# Nanobody edits against a YbjN domain-containing protein

The target is a YbjN domain-containing protein from Oxalobacteraceae.

Target sequence: MDANLFTQSETNGLQMRDVSLFDDGSGGSCTLHVQTSPFQAQVVFFFDDPSLSAFVEQLKGLENTLEGQARLGNTYEDPYIRFVGNGMGHVIVDGVLQVSGDHMQRLEFEFRTDQTALGPFIQGLLEVAESNKL

Starting nanobody, numbered sequentially along the chain like the target: DVQLVESGGGVVQPGGSLRLSCVASGYSGIFAIMGWYRQAPGKEREKVAHITDRGYTSYADSAKGRFTISRDESKNTVYLQMNSLRPEDTAAYYCRAVTQIGAIEYWGQGTLVTVSS

Predicted starting complex, target first:
Amino acid sequence: MDANLFTQSETNGLQMRDVSLFDDGSGGSCTLHVQTSPFQAQVVFFFDDPSLSAFVEQLKGLENTLEGQARLGNTYEDPYIRFVGNGMGHVIVDGVLQVSGDHMQRLEFEFRTDQTALGPFIQGLLEVAESNKL
Amino acid sequence: DVQLVESGGGVVQPGGSLRLSCVASGYSGIFAIMGWYRQAPGKEREKVAHITDRGYTSYADSAKGRFTISRDESKNTVYLQMNSLRPEDTAAYYCRAVTQIGAIEYWGQGTLVTVSS
Repeated sequence: MDANLFTQSETNGLQMRDVSLFDDGSGGSCTLHVQTSPFQAQVVFFFDDPSLSAFVEQLKGLENTLEGQARLGNTYEDPYIRFVGNGMGHVIVDGVLQVSGDHMQRLEFEFRTDQTALGPFIQGLLEVAESNKL
Repeated sequence: DVQLVESGGGVVQPGGSLRLSCVASGYSGIFAIMGWYRQAPGKEREKVAHITDRGYTSYADSAKGRFTISRDESKNTVYLQMNSLRPEDTAAYYCRAVTQIGAIEYWGQGTLVTVSS
């Protein structure tokens, strides 16, 4: 199951691939690819806050009202992705990717898109959220 | 070079048990996800179960209650305990491992499980 956010510039974008929810309801994982010129990163992204369904509802609210935000990340750790509307149709996508170990790697990113990019992304996420309700 | 080697497949009667093992070598880190997939003749490869480096699990509906995935302390070996086996569990079982950085996916060569009445 994949969810793709493509910008009109095609130099920036975000992709969630292989989205999977943990059976105990504590969160999920995906392969996250972020392209934000001049950088790109691909990592396994774990998320536990909020639920994927709640994140999708936040995205739908943002798409409908053009205001507010949607965030998917972790309660006590830095990795997250966030969508912030300005009320006028622009959406800022930002986040932090981080891998810890002997040597920490961290990417902070930000790019702009608009609400028209949200629909396809939301649609990709709905299948995962709907199957989790069963 | 990363290699995943499965073992533990075989032929069992319905109701029997098998334990699959997969040992990863050639990777200095810990895989973010390891798991098991299977492919029956004429069918698409499907997830059976996976486990993260923090121990969170996700099972296919067909596996819940009968199969248990686990990972050793080194986190380079993953197991699948299969109980109450049924003829429809007959498939080639493949190990999958995914790196944290790059999300690079590796597959084993597979081990055959046959459940025959």

All structures and binding effects described here are computed, and none has been tested by experiment.

## CDR2 and the target's loop

Q: What happens with the binder edits S58N and Y59R in CDR2?

A: Computed binding goes up, and this candidate becomes the parent sequence, on which new edits are made. Arg59 keeps its backbone hydrogen bond to the target's Asp23 and adds a salt bridge, a charge pairing that plausibly helps. Binder Thr57 also gains a hydrogen bond to that aspartate. Asn58 still bonds to the backbone of target Leu21, although both it and framework Lys47 lose their bonds to target Ser20.

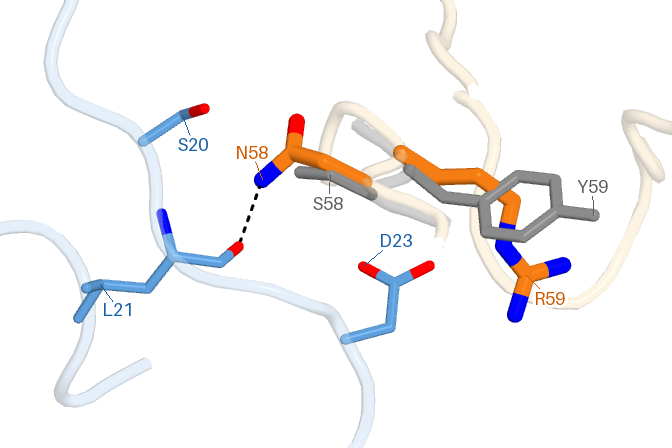
S58N and Y59R beside target Ser20, Leu21 and Asp23, with old side chains gray, new ones orange and target residues blue. Here and below, any dashes link polar atoms that lie close in one sampled model; only those that persist from model to model count as bonds in the text.

Q: How does T52I in CDR2 fare with R96I in CDR3?

A: The pair is predicted to be severely damaging. Ile52 rests on the target's Phe22 and Phe46 as threonine did, but uncharged Ile96 cannot replace arginine's salt bridge to target Asp18. Binder His50 also loses its hydrogen bond to target Ser20. The missing bridge is a reasonable suspect, though either edit could be responsible.

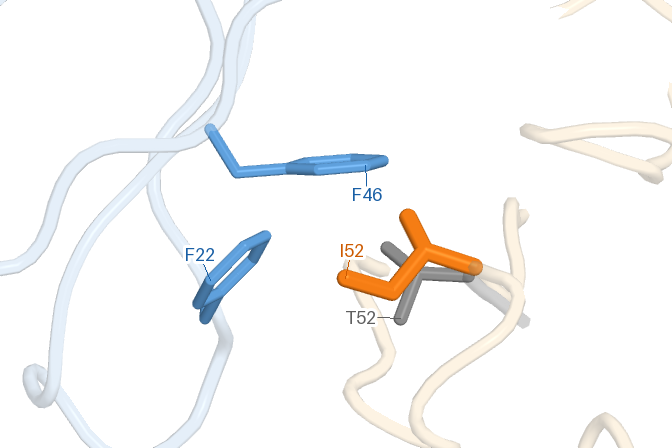
T52I beside target Phe22 and Phe46.

Q: What if T52I comes with the neighboring D53S?

A: Computed binding goes down sharply. The binder's Asp53 only grazed target Phe46, while Thr52 lay against both Phe22 and Phe46. The model cannot place this candidate reliably, so there are no new contacts to interpret.

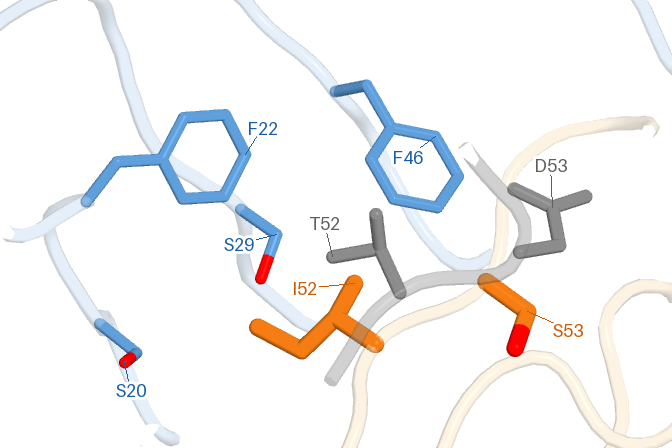
T52I and D53S near target Ser20, Phe22 and Phe46.

## CDR1, CDR2 and the target's hydrophobic patch

Q: What comes of I33Y in CDR1 with H50I in CDR2?

A: These edits are predicted to be damaging. Tyr33 keeps isoleucine's contact with target Val44. Ile50 cannot form histidine's hydrogen bond to target Ser20 and hardly reaches it, although binder Lys47 regains a bond there. Position 50 may therefore have given up a polar contact without finding useful packing in return.

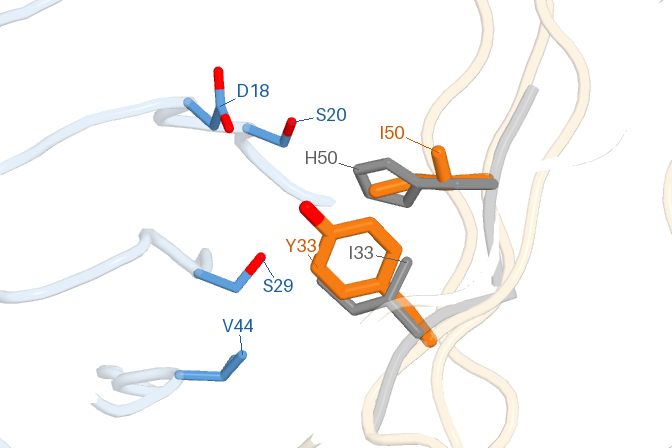
I33Y and H50I near target Ser20 and Val44.

Q: How does the binder respond to A32R in CDR1 and T57S in CDR2?

A: Computed binding goes far down, and no trustworthy pose emerges. The binder's Ala32 sat against target Val44 and Phe46, a hydrophobic spot that probably suits a long, charged arginine poorly. Thr57 hydrogen-bonded to target Asp23, which serine could in principle also do, but the effects cannot be separated.

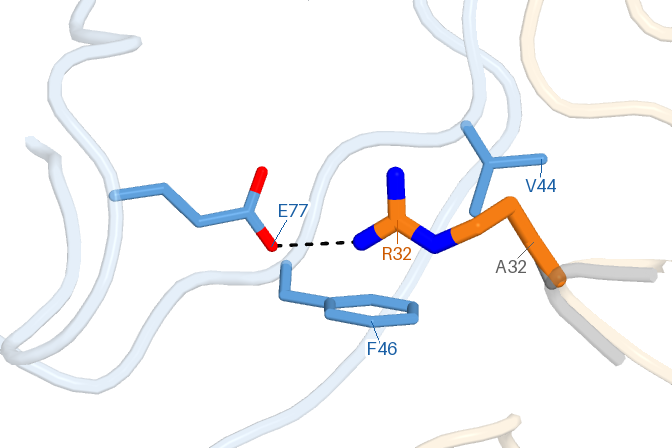
A32R near target Val44, Phe46 and Glu77.

Q: What is the effect of Y56R and R59W, both in CDR2?

A: The prediction is that they are damaging. Arg56 stays against target Phe22 and adds a hydrogen bond to Ser26, while binder Asn58 gains one to target Ser20. Trp59 keeps the backbone bond to target Asp23 but replaces the salt bridge with packing. Losing that charge pair, or the aromatic ring at 56, may outweigh the additions.

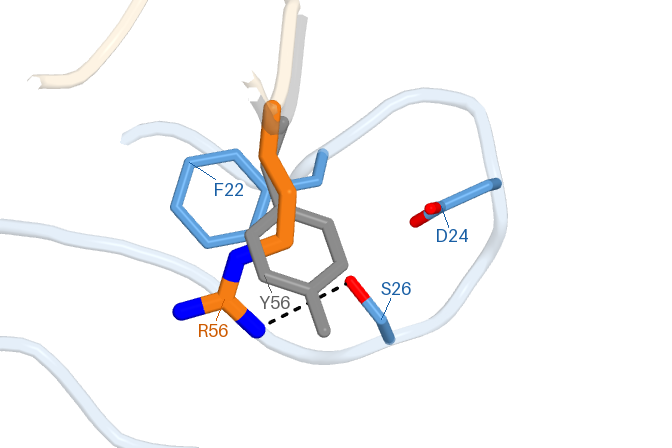
Y56R beside target Phe22, Asp24 and Ser26.

Q: And H50M with T57Y, also in CDR2?

A: This combination is predicted to be advantageous and becomes the parent sequence. Met50 exchanges the hydrogen bond to target Ser20 for packing against Phe22, which Ile50 did not achieve, perhaps because methionine is longer and more flexible. Tyr57 keeps the backbone pairing with target Asp23 and leans on that residue in place of threonine's additional hydrogen bond. Binder Lys47 and Asn58 pick up contacts with target Ser20, and binder Tyr56 with target Ser26.

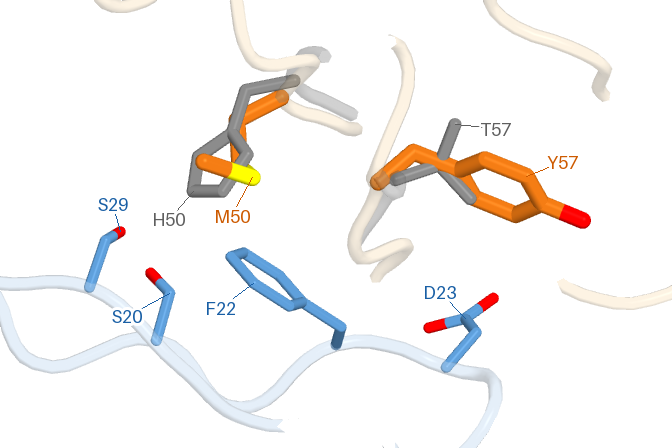
H50M and T57Y beside target Ser20, Phe22 and Asp23.

Q: Where does T52I lead when paired with T99N in CDR3?

A: Computed binding goes down steeply, with no dependable pose. The binder's Thr99 made only glancing contact with target Val44, whereas Thr52 touched target Phe22 and Phe46. Three candidates with Ile52 have now done badly with different partner edits, which casts suspicion on it without isolating it.

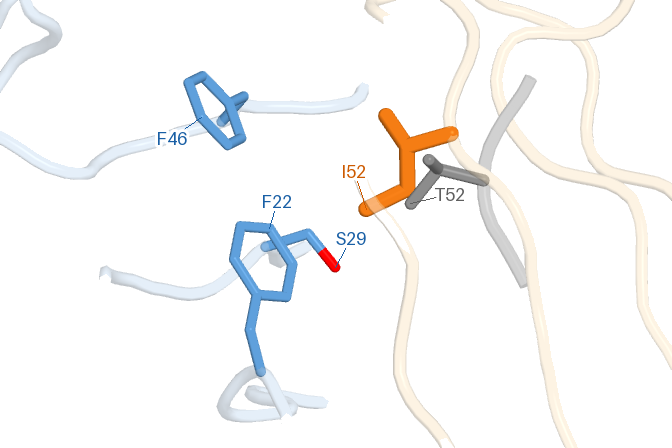
T52I near target Phe22, Ser29 and Phe46.

Q: What about I33L in CDR1 with T52N in CDR2?

A: The pair is predicted to be tolerated, with essentially no change, and the parent sequence stays. Leu33 extends its packing from target Val44 to Phe46. Asn52 holds on to target Phe46 but leaves Phe22, and binder Met50 and Asn58 also lose their contacts with the target's loop. Gains and losses may cancel, or position 52 may simply accept another small polar residue.

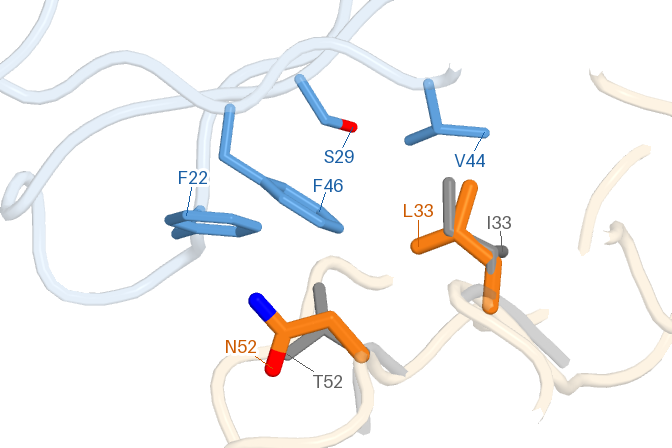
I33L and T52N near target Phe22, Val44 and Phe46.

## CDR3, CDR1 and the target's strands

Q: What do T99I and I101L do in CDR3?

A: Computed binding goes up, making this the new parent sequence. Leu101 keeps isoleucine's contact with target Val99 and also reaches Gln105. Ile99 only brushes target Val44, as threonine did, but its binder neighbors Val98 and Gln100 now settle against that valine. The benefit may come from a closer fit of the whole CDR3 loop.

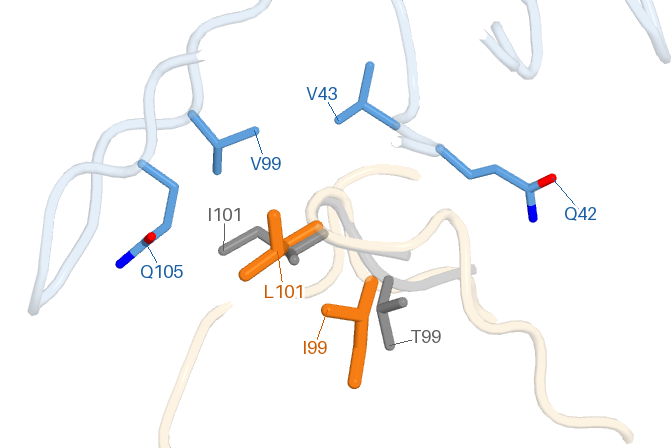
T99I and I101L near target Val43, Val99 and Gln105.

Q: How do the CDR1 edits A32I and I33F turn out?

A: They are predicted to be heavily damaging. Ile32 touches target Val44 and Phe46 as alanine did, and Phe33 spreads from Val44 to Ser29 and Phe46. In the binder's CDR2, however, Met50 loses target Phe22, and Asn58 trades target Ser20 and Leu21 for Phe22. Crowding is possible, but similar losses were tolerated with I33L and T52N, so the contacts do not explain the size of the drop.

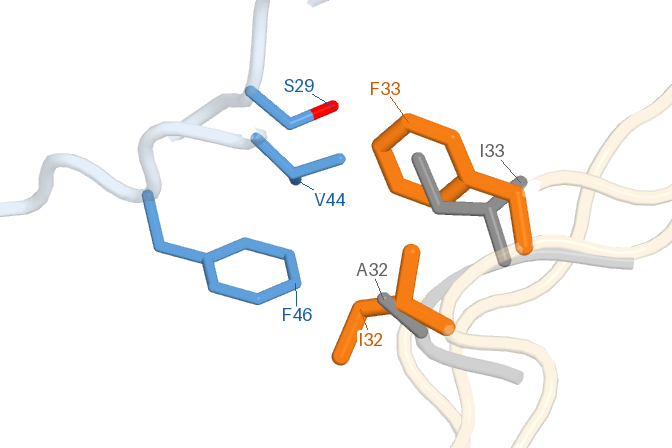
A32I and I33F beside target Ser29, Val44 and Phe46.

Q: What follows from Y57R in CDR2 and L101I in CDR3?

A: Computed binding goes down. Arg57 retains the backbone pairing with target Asp23 but loses tyrosine's packing and forms no salt bridge, despite the opposite charges. Restoring Ile101 keeps target Val99 and gives up Gln105, and binder Met50 slips off target Phe22. Thinner packing at both sites is a plausible cause.

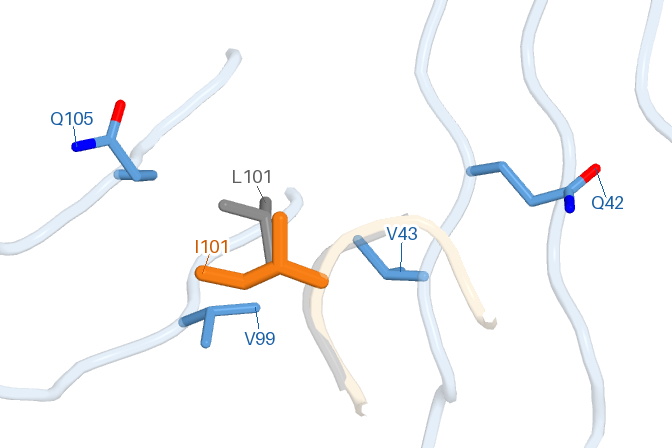
L101I near target Val99 and Gln105.

Q: What does the model make of I33V in CDR1 with L101Y in CDR3?

A: It predicts that they are damaging. The shorter Val33 largely loses isoleucine's packing on target Val44. Tyr101 preserves leucine's contacts and adds a hydrogen bond to the backbone of target His103. Yet binder Gln100 loses its backbone pairing with target Val44, binder Val98 leaves that valine, and binder Ala32 leaves target Phe46. The new bond seems a poor trade for this looser fit.

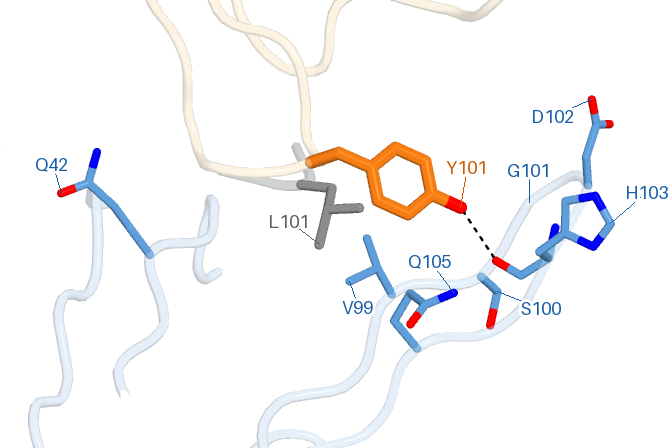
L101Y beside target Val99, His103 and Gln105.

## Across the target's loop and strands

Q: How does a candidate with N58D in CDR2 and V98P in CDR3 behave?

A: Computed binding goes down a long way, and the binder's placement becomes uncertain. Asn58 had touched target Ser20 and donated a hydrogen bond to the Leu21 backbone. An aspartate side chain cannot normally do that, and it brings negative charge to an acidic loop. Proline could also distort CDR3 where Val98 met target Val44.

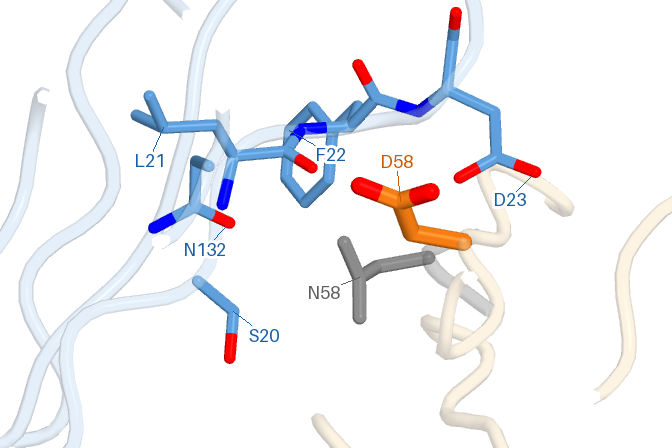
N58D overlaid on the parent's pose, near target Ser20, Leu21 and Asp23.

Q: What results from I33R in CDR1 and G102S in CDR3?

A: The predicted effect is damaging. Arg33 remains on target Val44 and adds a salt bridge to Asp18 and hydrogen bonds to Asp18, Ser20 and Ser29. Ser102 still bonds to target Gln42 but loses glycine's backbone-to-backbone pairing with it, and binder Val98 leaves target Val44. That lost pairing, or the cost of partly burying a charge, may outweigh arginine's new bonds.

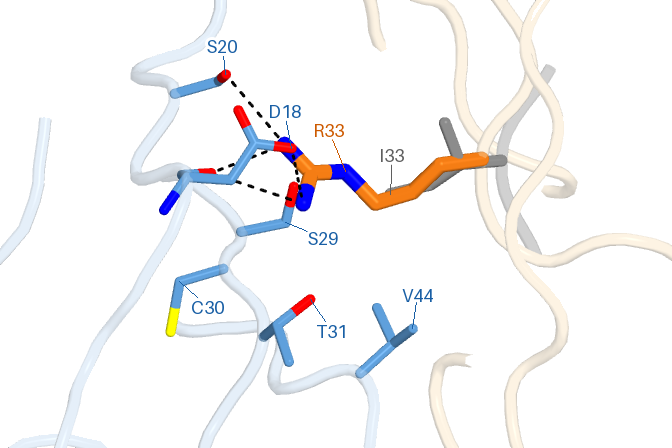
I33R among target Asp18, Ser20, Ser29 and Val44.

Q: What happens with T52Q in CDR2 and Q100Y in CDR3?

A: Computed binding goes down markedly. Gln52 keeps threonine's contacts with target Phe22 and Phe46. Tyr100 retains the backbone pairing with target Val44 and reaches Phe46, but loses glutamine's side-chain bond to the Val44 backbone. The binder shifts: its Ile33 moves from target Val44 to Phe46, its Arg54 engages target Phe46 and Phe47, and its Met50 and Tyr56 leave target Phe22. The larger side chains may force this rearrangement.

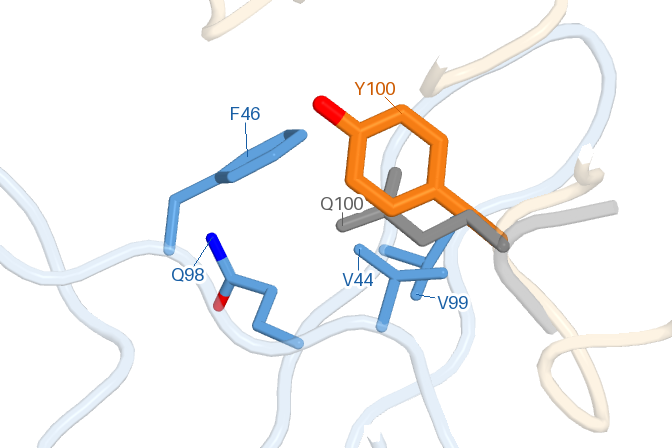
Q100Y beside target Val44, Phe46 and Val99.

## The whole interface

The best design carries H50M, T57Y, S58N, Y59R, T99I and I101L. Its computed binding is far above that of the start, and its interface is modeled with confidence.

Final sequence: DVQLVESGGGVVQPGGSLRLSCVASGYSGIFAIMGWYRQAPGKEREKVAMITDRGYYNRADSAKGRFTISRDESKNTVYLQMNSLRPEDTAAYYCRAVIQLGAIEYWGQGTLVTVSS

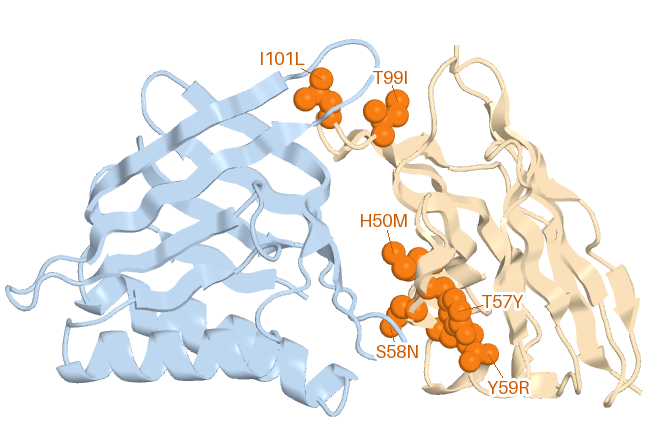
The final complex, with the target pale blue, the binder pale orange and side chains that differ from the start as orange spheres.

Because edits came in pairs, the preferences at single positions are inferences. Along the target's acidic loop, the predictions favor binder Arg96 opposite Asp18, and Arg59 and Tyr57 opposite Asp23. Neutral Asn58 and framework Lys47 serve target Ser20 and Leu21, while flexible Met50 and aromatic Tyr56 cover target Phe22.

At the target's hydrophobic patch, they favor a small binder residue at 32, isoleucine or leucine at 33, and a compact polar threonine or asparagine at 52. On the target's strands, they favor backbone pairing of binder Gln100 with Val44 and of binder Gly102 with Gln42. Binder Val98 and Ala103 add close packing, and Leu101 spans target Val99 and Gln105.

The predictions argue against extra bulk at binder positions 32, 33 and 52, negative charge at 58, proline at 98, and removing either salt bridge. Added contacts appear to be worth little when they disturb the existing packing or backbone pairing.